# Minibinder variants against a Phascolarctobacterium acetyltransferase

The target is [ribosomal protein bS18]-alanine N-acetyltransferase from Phascolarctobacterium.

Target sequence: MTEADIPALVAIEAQSFYDAWNENMLRNEIANELTTYLVMECAGKLVGYAGFWLVAGEAQITRVAVADEERGQGYGTRLTAALVNKAWELGATAITLEVREGNIAAQKVYLTCGFASEGIRPNYYEDNHENAVIMWLYKEGAGHE

Starting binder sequence: RRLKSLRLEQVAANTLLVHAVADDGEIITTEFGVFISPGQSESRYPMMEDFFRRVFARLLAAQ

In silico complex, binder last:
Amino acid sequence: MTEADIPALVAIEAQSFYDAWNENMLRNEIANELTTYLVMECAGKLVGYAGFWLVAGEAQITRVAVADEERGQGYGTRLTAALVNKAWELGATAITLEVREGNIAAQKVYLTCGFASEGIRPNYYEDNHENAVIMWLYKEGAGHE
Amino acid sequence: RRLKSLRLEQVAANTLLVHAVADDGEIITTEFGVFISPGQSESRYPMMEDFFRRVFARLLAAQ
């Protein structure tokens, strides 16, 4: 993810989230020490992006977004899988995320990528007080705990 | 050891301190190069606080 991606990312943010990140927030994410972000392009067009915070082997996914006009083509699964592999490459042993309880499509993407539902955070989303499903993925072969 | 408490402190535009207190009374302060935009603070601090609580709880348990 680079400065050149920001205009397209702002557009995806605006269509995807009630608390959409603006240009400066995206620039700050690029500069943040804890963050890693991937962009996905198809035929030179930015179709989605995803990222995480990583500290001491634990990754927290902060965003997974696919442009509305590109949904339904498996990009969410491909992007999430690439992000998971990047987290392992960077030394993560565990990855977690929050997803709206009513967002069944995103939950299926995460289940396909090996995440499991492990909890509920009540009234997590400020716009409609929707619960968040807490999902985790642990690195295979990282040892038993 | 167990995590007793954790607090975030933004001391500069690009500097976040994480103050963790272990149950034996030790205070562990770690600095991160992190930008939090003013419009993100209310939604980002709870998620980031929970993230660091999990991280430091795990680190203290491994000692």

All structures and binding outcomes here are computer predictions, not measurements.

Candidate 1. Introducing methionine in place of Arg44 in the binder's helix keeps predicted affinity about level with that of the parent sequence (the best design so far, initially the starting binder). Arginine forms a salt bridge with target Glu29 and lies against target Trp53. Methionine gives up the bridge but adds target Trp21, so nonpolar contact may offset the lost charge pair. The edit is not kept.

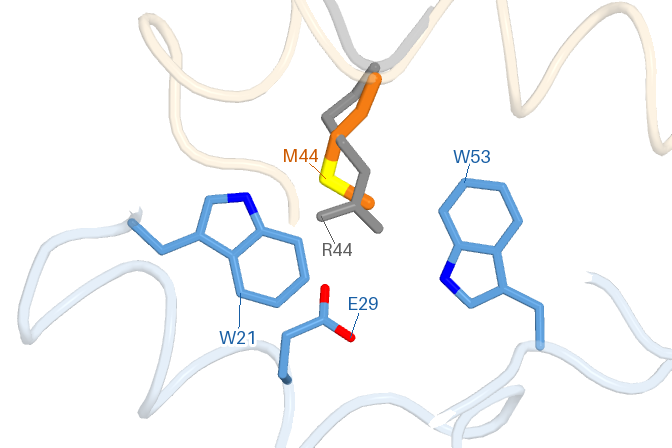
Methionine in place of binder Arg44 near target Trp21, Glu29 and Trp53, with the old side chain gray, the new one orange and target residues blue. In every panel, a dashed line is a polar contact in that particular model; the text counts only contacts that most of the models share.

Candidate 2. With leucine in place of Phe32 and histidine in place of Phe51, predicted affinity decreases relative to the parent sequence. Binder Phe32, on a strand, covers target Leu34 and Val55, while helical Phe51 rests against target Trp53, Leu54, Val55, Glu58 and Gln60. The candidate cannot be placed reliably. A smaller, more polar ring may suit that largely hydrophobic patch poorly, but neither edit is isolated.

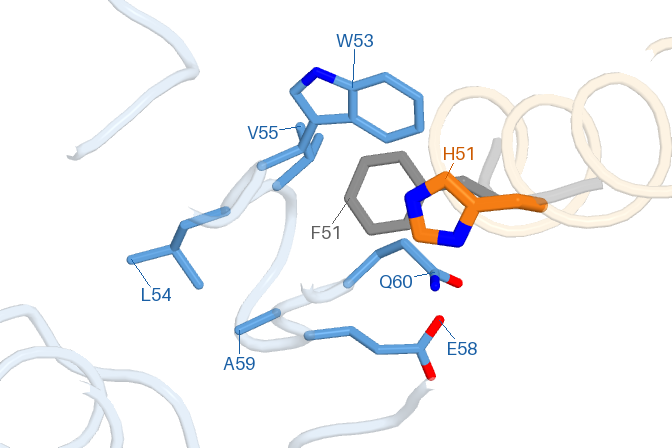
Histidine in place of binder Phe51, near target Trp53, Leu54, Val55, Glu58 and Gln60.

Candidate 3. Were the binder to take on isoleucine in place of Phe32, glutamine in place of Ser37, glycine in place of Met47 and glutamate in place of Arg54, the predicted result would be weaker binding. In the parent sequence, Ser37 hydrogen-bonds to target Asn28, Met47 meets target Trp53, and Arg54 pairs with target Glu58. The new contacts are uncertain. Charge repulsion from target Glu58 and a helix loosened by glycine are both plausible causes.

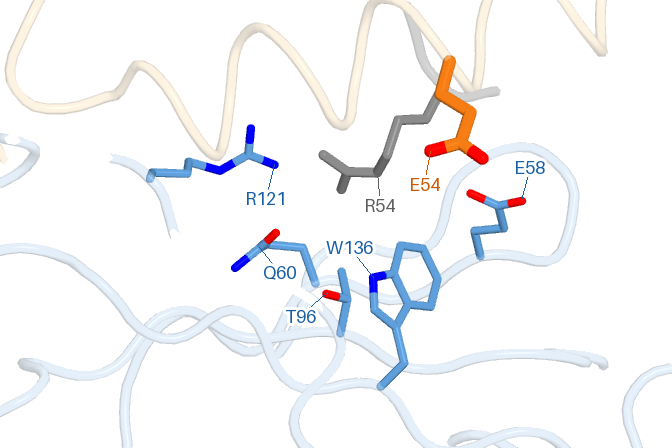
Glutamate in place of binder Arg54, near target Glu58, Gln60, Arg121 and Trp136.

Candidate 4. Against the parent sequence, the variant with phenylalanine in place of Arg44 roughly ties on predicted affinity. The ring retains contact with target Trp53 but cannot form the bridge to target Glu29. Binder Glu42 and Ser43 gain contact with target Glu126 and Tyr124, while binder Gln40 and Met47 lose target Met25 and Trp53. The bridge again appears replaceable, and the parent sequence stands.

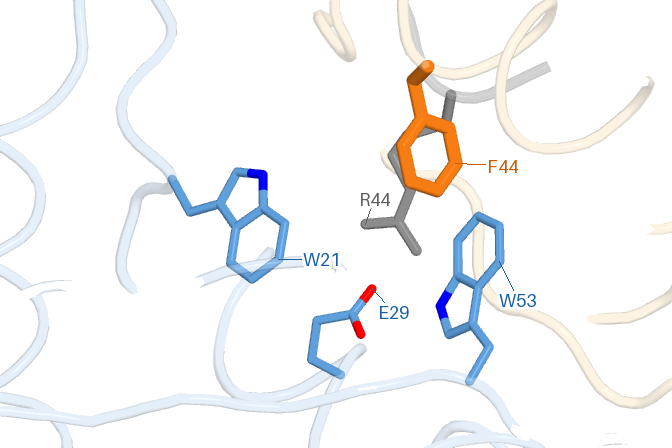
Phenylalanine in place of binder Arg44, near target Trp21, Glu29 and Trp53.

Candidate 5. Introducing leucine in place of Phe52 leaves the binder's predicted affinity about the same. The helical phenylalanine contacts target Leu34 and Val55, whereas leucine only grazes the latter. New packing elsewhere, against target Trp21, Thr62 and Arg121, may compensate. The edit is not carried forward.

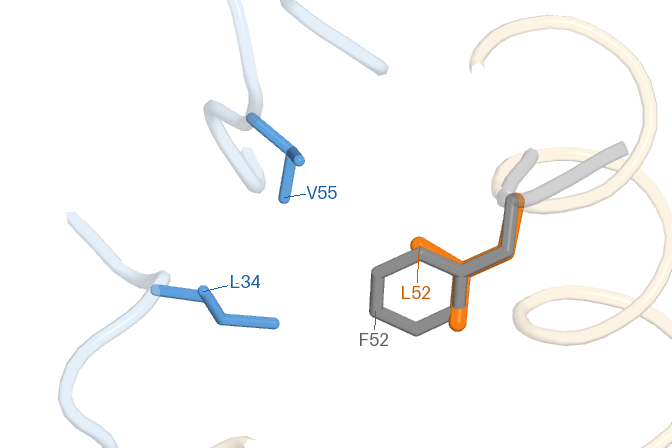
Leucine in place of binder Phe52, near target Leu34 and Val55.

Candidate 6. With alanine in place of Phe35 and methionine in place of Gln40, predicted affinity stays near that of the parent sequence. Binder Phe35 lies against target Asn28, Ala31 and Asn32, but alanine makes no lasting contact. Binder Gln40 rests on target Met25, while methionine only brushes that residue and target Glu29. These loop contacts seem to contribute little, and neither edit is kept.

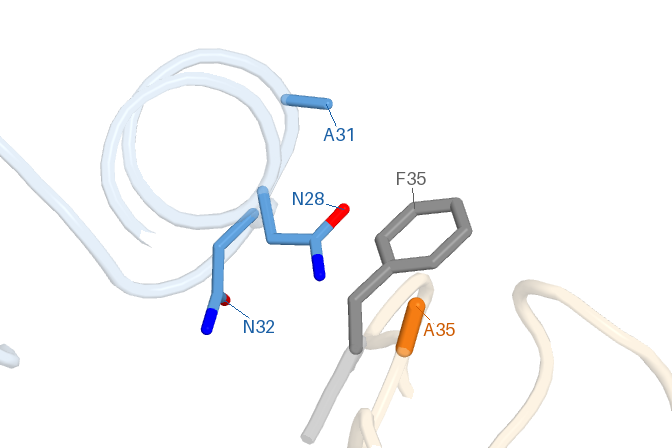
Alanine in place of binder Phe35, near target Asn28, Ala31 and Asn32.

Candidate 7. Were the binder to take on arginine in place of Gln40, essentially no change in binding would be expected. This loop position trades packing against target Met25 for a hydrogen bond to the backbone of target Ala20, and binder Arg44 reaches target Trp21. The exchange appears even, and the parent sequence is retained.

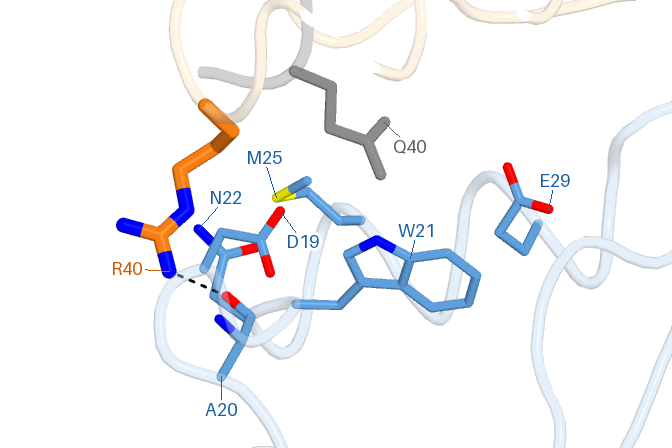
Arginine in place of binder Gln40, near target Ala20, Trp21 and Met25.

Candidate 8. Against the parent sequence, the variant with arginine in place of both Asn14 and Ser43 wins on predicted affinity. Neither original residue engages the target consistently. Binder Arg14 now hydrogen-bonds from its loop to target Asn28. Helical Arg43 forms a salt bridge with target Asp19 and lies against target Tyr124 and Tyr125, despite the nearby positive charge of target Arg63. Binder Val34 also gains contacts, while Phe35 loses its packing. Arginine's reach probably extends the interface, though the credit cannot be divided. Both edits enter the parent sequence.

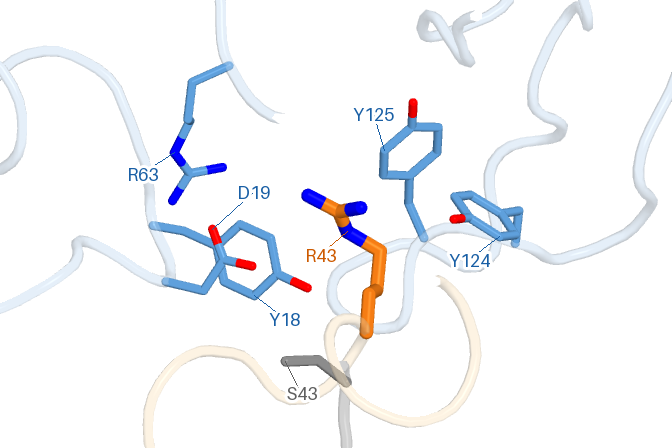
Arginine in place of binder Ser43, near target Asp19, Arg63, Tyr124 and Tyr125.

Candidate 9. Introducing tyrosine in place of Met47, isoleucine in place of Met48, asparagine in place of Asp50 and proline in place of Arg54 sharply lowers predicted affinity. In the parent sequence, the methionines contact target Thr62 and Trp53, while Asp50 and Arg54 pair with target Arg121 and Glu58. No dependable binding geometry emerges. The edits remove those charges, and proline probably distorts the helix.

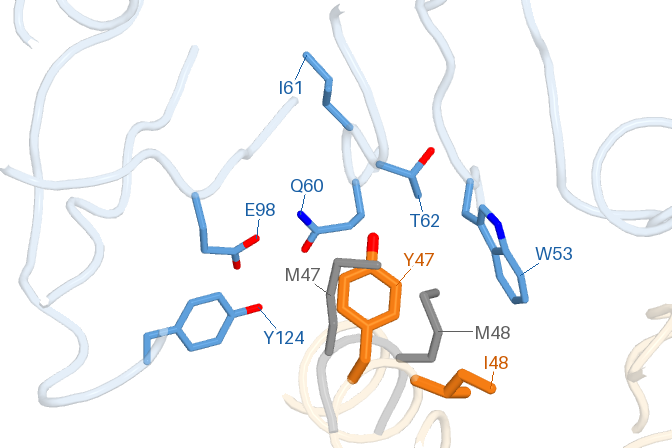
Tyrosine in place of binder Met47 and isoleucine in place of Met48, overlaid on the parent pose near target Trp53, Gln60 and Thr62.

Candidate 10. With asparagine in place of Met47 alone, predicted affinity falls far below that of the parent sequence. Methionine reaches from the helix to Thr62 on a target strand, whereas the placement of asparagine is unresolved. This isolated edit suggests that the site needs a long, nonpolar side chain and poorly tolerates a short amide.

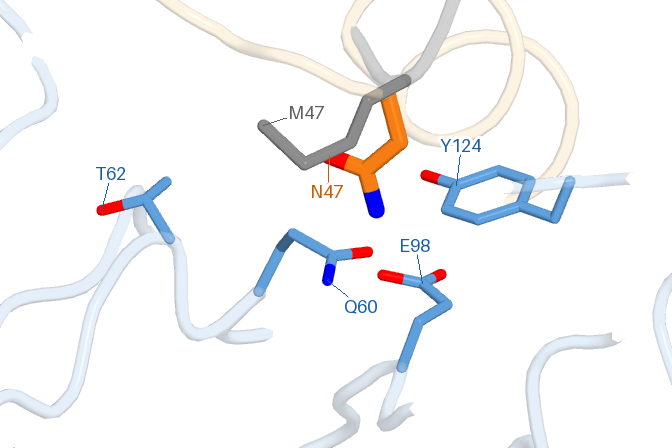
Asparagine in place of binder Met47, overlaid on the parent pose near target Gln60, Thr62, Glu98 and Tyr124.

Candidate 11. Were the binder to take on lysine in place of Arg44, the predicted result would be a loss of binding strength. Arginine pairs with target Glu29, and although lysine preserves the charge, the complex is not modelled reliably. Methionine and phenylalanine are tolerated in the starting binder, so charge alone does not seem to govern this position. The contacts do not explain the loss.

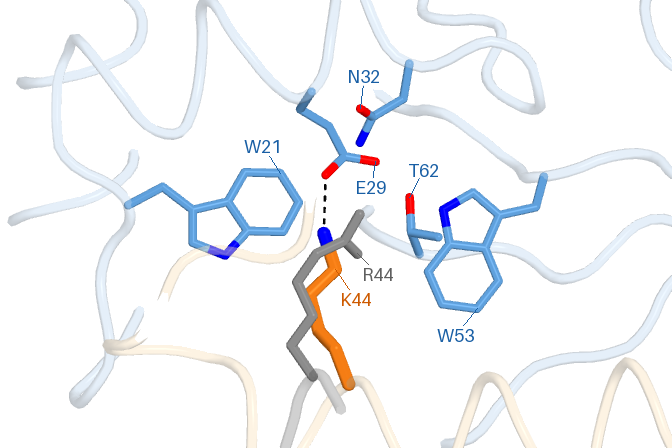
Lysine in place of binder Arg44, near target Trp21, Glu29 and Trp53.

Candidate 12. Against the parent sequence, the variant with glutamate in place of Val34 loses on predicted affinity. This loop valine sits among target Asn32, Glu33, Leu34 and Trp53. Glutamate's contacts are uncertain, but a negative charge is probably unfavorable beside target Glu33 and its hydrophobic neighbors.

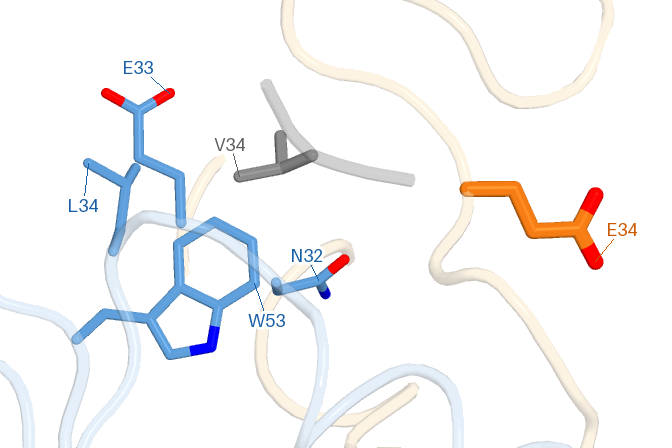
Glutamate in place of binder Val34, overlaid on the parent pose near target Asn32, Glu33, Leu34 and Trp53.

Candidate 13. Introducing tryptophan in place of Val34 and lysine in place of Arg43 lowers the binder's predicted affinity. With no trustworthy model of the complex, either edit may be responsible. Tryptophan could crowd the site that valine occupies, and lysine lacks the flat guanidinium group that may suit target Tyr124 and Tyr125.

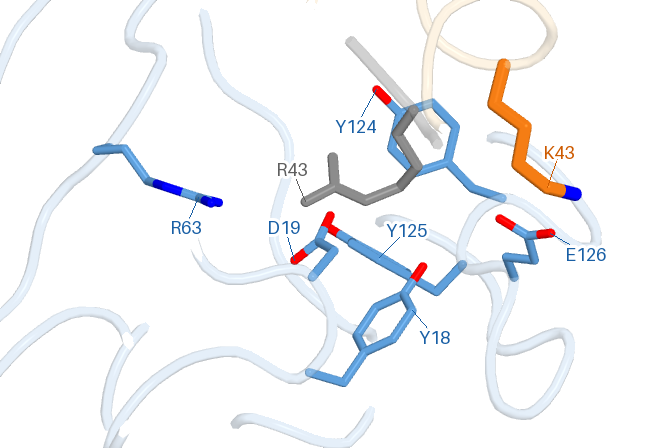
Lysine in place of binder Arg43, near target Asp19, Arg63, Tyr124 and Tyr125.

Candidate 14. With alanine in place of Phe35 alone, predicted affinity increases over the parent sequence. The backbone hydrogen bond to target Asn32 persists, and binder Met47 and Phe51 gain contact with target Trp53 and Leu54. Binder Arg43 leaves target Asp19 and Arg63 and hydrogen-bonds to the backbone of target Tyr124. Unlike in candidate 6, the ring has no packing left to lose, so its removal may let the binder settle more favorably. The edit joins the parent sequence.

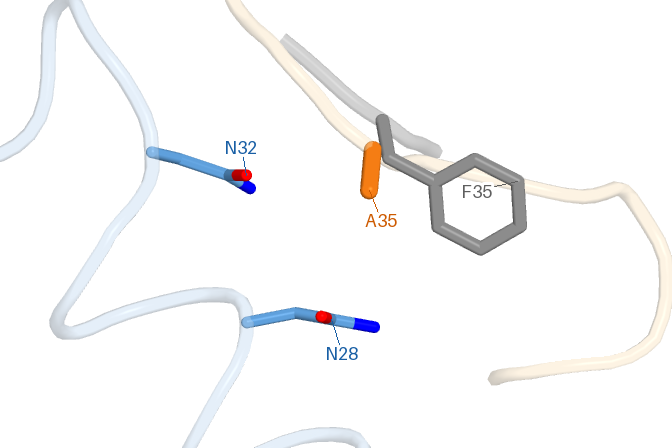
Alanine in place of binder Phe35, near target Asn28 and Asn32.

Candidate 15. Were the binder to take on leucine in place of both Met48 and Arg54, much weaker binding would be expected. Binder Met48 lies against target Trp53, while Arg54 pairs with target Glu58, hydrogen-bonds to target Gln60 and contacts target Trp136. The new arrangement is uncertain. Leucine cannot supply arginine's polar interactions, and its branching may fit position 48 less well.

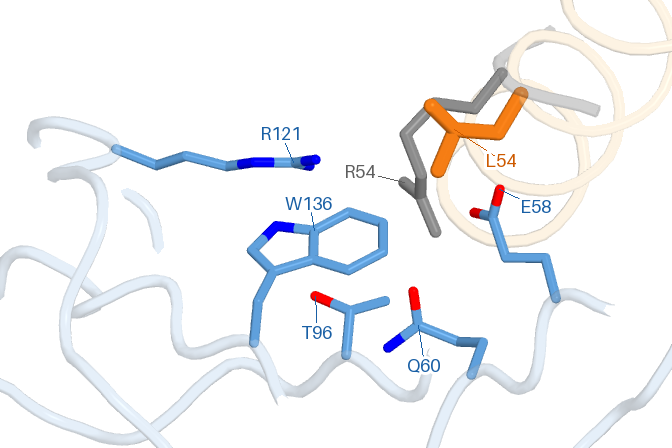
Leucine in place of binder Arg54, overlaid on the parent pose near target Glu58, Gln60 and Trp136.

Candidate 16. Against the parent sequence, the variant with leucine in place of Val34, threonine in place of Asp50, isoleucine in place of Phe52 and alanine in place of Leu59 loses heavily on predicted affinity. Its contacts cannot be assigned. Threonine removes the charge that pairs with target Arg121, and alanine shortens the side chain that meets target Ala56. The beta-branched threonine and isoleucine may also weaken the helix.

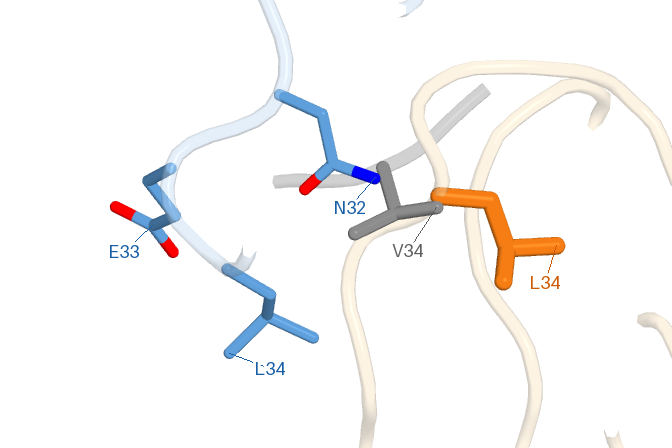
Leucine in place of binder Val34, near target Asn32, Glu33 and Leu34.

Candidate 17. Introducing tyrosine in place of Phe32, arginine in place of Glu42, histidine in place of Arg44 and arginine in place of Pro46 greatly raises predicted affinity. Binder Glu42 sits near the like charge of target Glu126, whereas Arg42 forms a salt bridge with it. Binder Tyr32 covers target Val55 as well as Leu34, His44 keeps target Trp21 and Trp53 without the Glu29 bridge, and Arg46, like the proline, makes no stable contact. Binder Ser41 and Arg43 also engage target Asp19. The charge reversal is a plausible contributor, but no edit is isolated. All are carried forward.

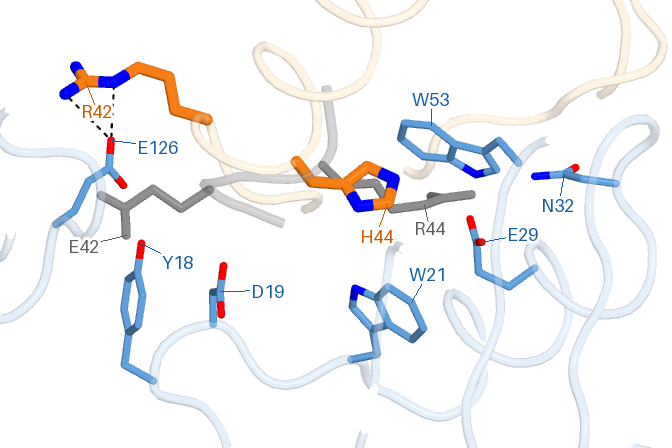
Histidine in place of binder Arg44 and arginine in place of Glu42, near target Trp21, Glu29, Trp53 and Glu126.

Candidate 18. With proline in place of Tyr32 and alanine in place of Arg58, predicted affinity decreases steeply from that of the parent sequence. Proline only skims target Glu33 and Leu34, and neighboring binder Gly33 loses a hydrogen bond to target Glu33, suggesting a distorted strand. Alanine forfeits arginine's salt bridge with target Glu58 and its hydrogen bond to the backbone of target Ala56. Both edits may contribute.

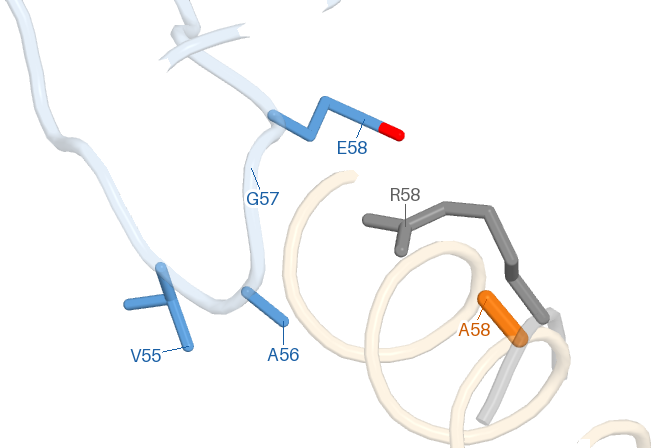
Alanine in place of binder Arg58, near target Val55, Ala56, Gly57 and Glu58.

Candidate 19. Were the binder to take on asparagine in place of Arg14, isoleucine in place of Arg43, histidine in place of Met47 and arginine in place of Phe51, the predicted result would be a large loss of binding. The candidate has no well-defined placement. It removes the arginines that bond to target Asn28, Asn32 and Asp19, and puts polar side chains where Met47 and Phe51 cover target Trp53, probably disrupting both the edges and the center of the interface.

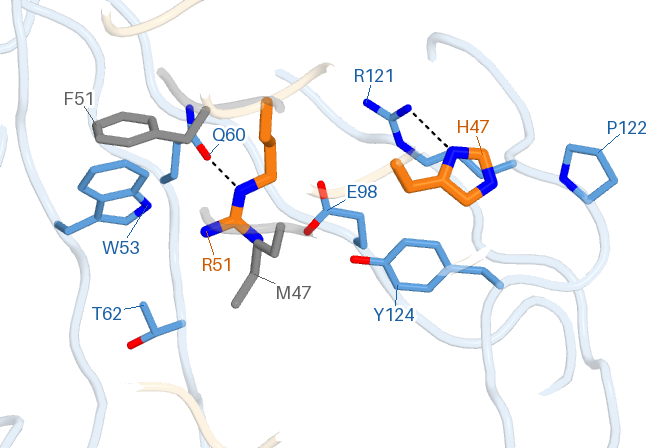
Arginine in place of binder Phe51 and histidine in place of Met47, near target Trp53, Gln60 and Thr62.

Candidate 17 is the best design overall, with a confidently modelled interface and far better predicted binding than the starting binder. It carries the new residues Arg14, Tyr32, Ala35, Arg42, Arg43, His44 and Arg46.

Final binder sequence: RRLKSLRLEQVAARTLLVHAVADDGEIITTEYGVAISPGQSRRHYRMMEDFFRRVFARLLAAQ

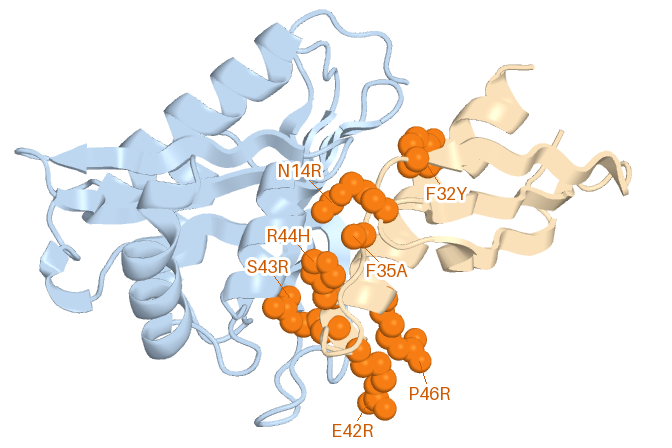
The final complex, with the target pale blue, the binder pale orange and side chains that differ from the start as orange spheres.

The predictions favor a binder helix that lays nonpolar Met47, Met48 and Phe51 over the target strands around Trp53, with the most direct evidence for Met47. Complementary charges surround this core: binder Arg42 faces target Glu126, Arg43 faces target Asp19, Asp50 faces target Arg121, and Arg54 and Arg58 face target Glu58. Support for these pairs comes from combined edits. Beside target Asn28 to Leu34, the favored binder has a long hydrogen-bond donor at 14, an aromatic ring at 32, backbone hydrogen bonds from Gly33, a compact hydrophobic residue at 34 and a small one at 35.

Binder positions 40, 44 and 52 tolerate some variation, although lysine at 44 is disfavored. The predictions also argue against polar replacements at 47 or 51, glutamate at 34, removal of the paired charges, and proline within the contacting strand or the body of the helix.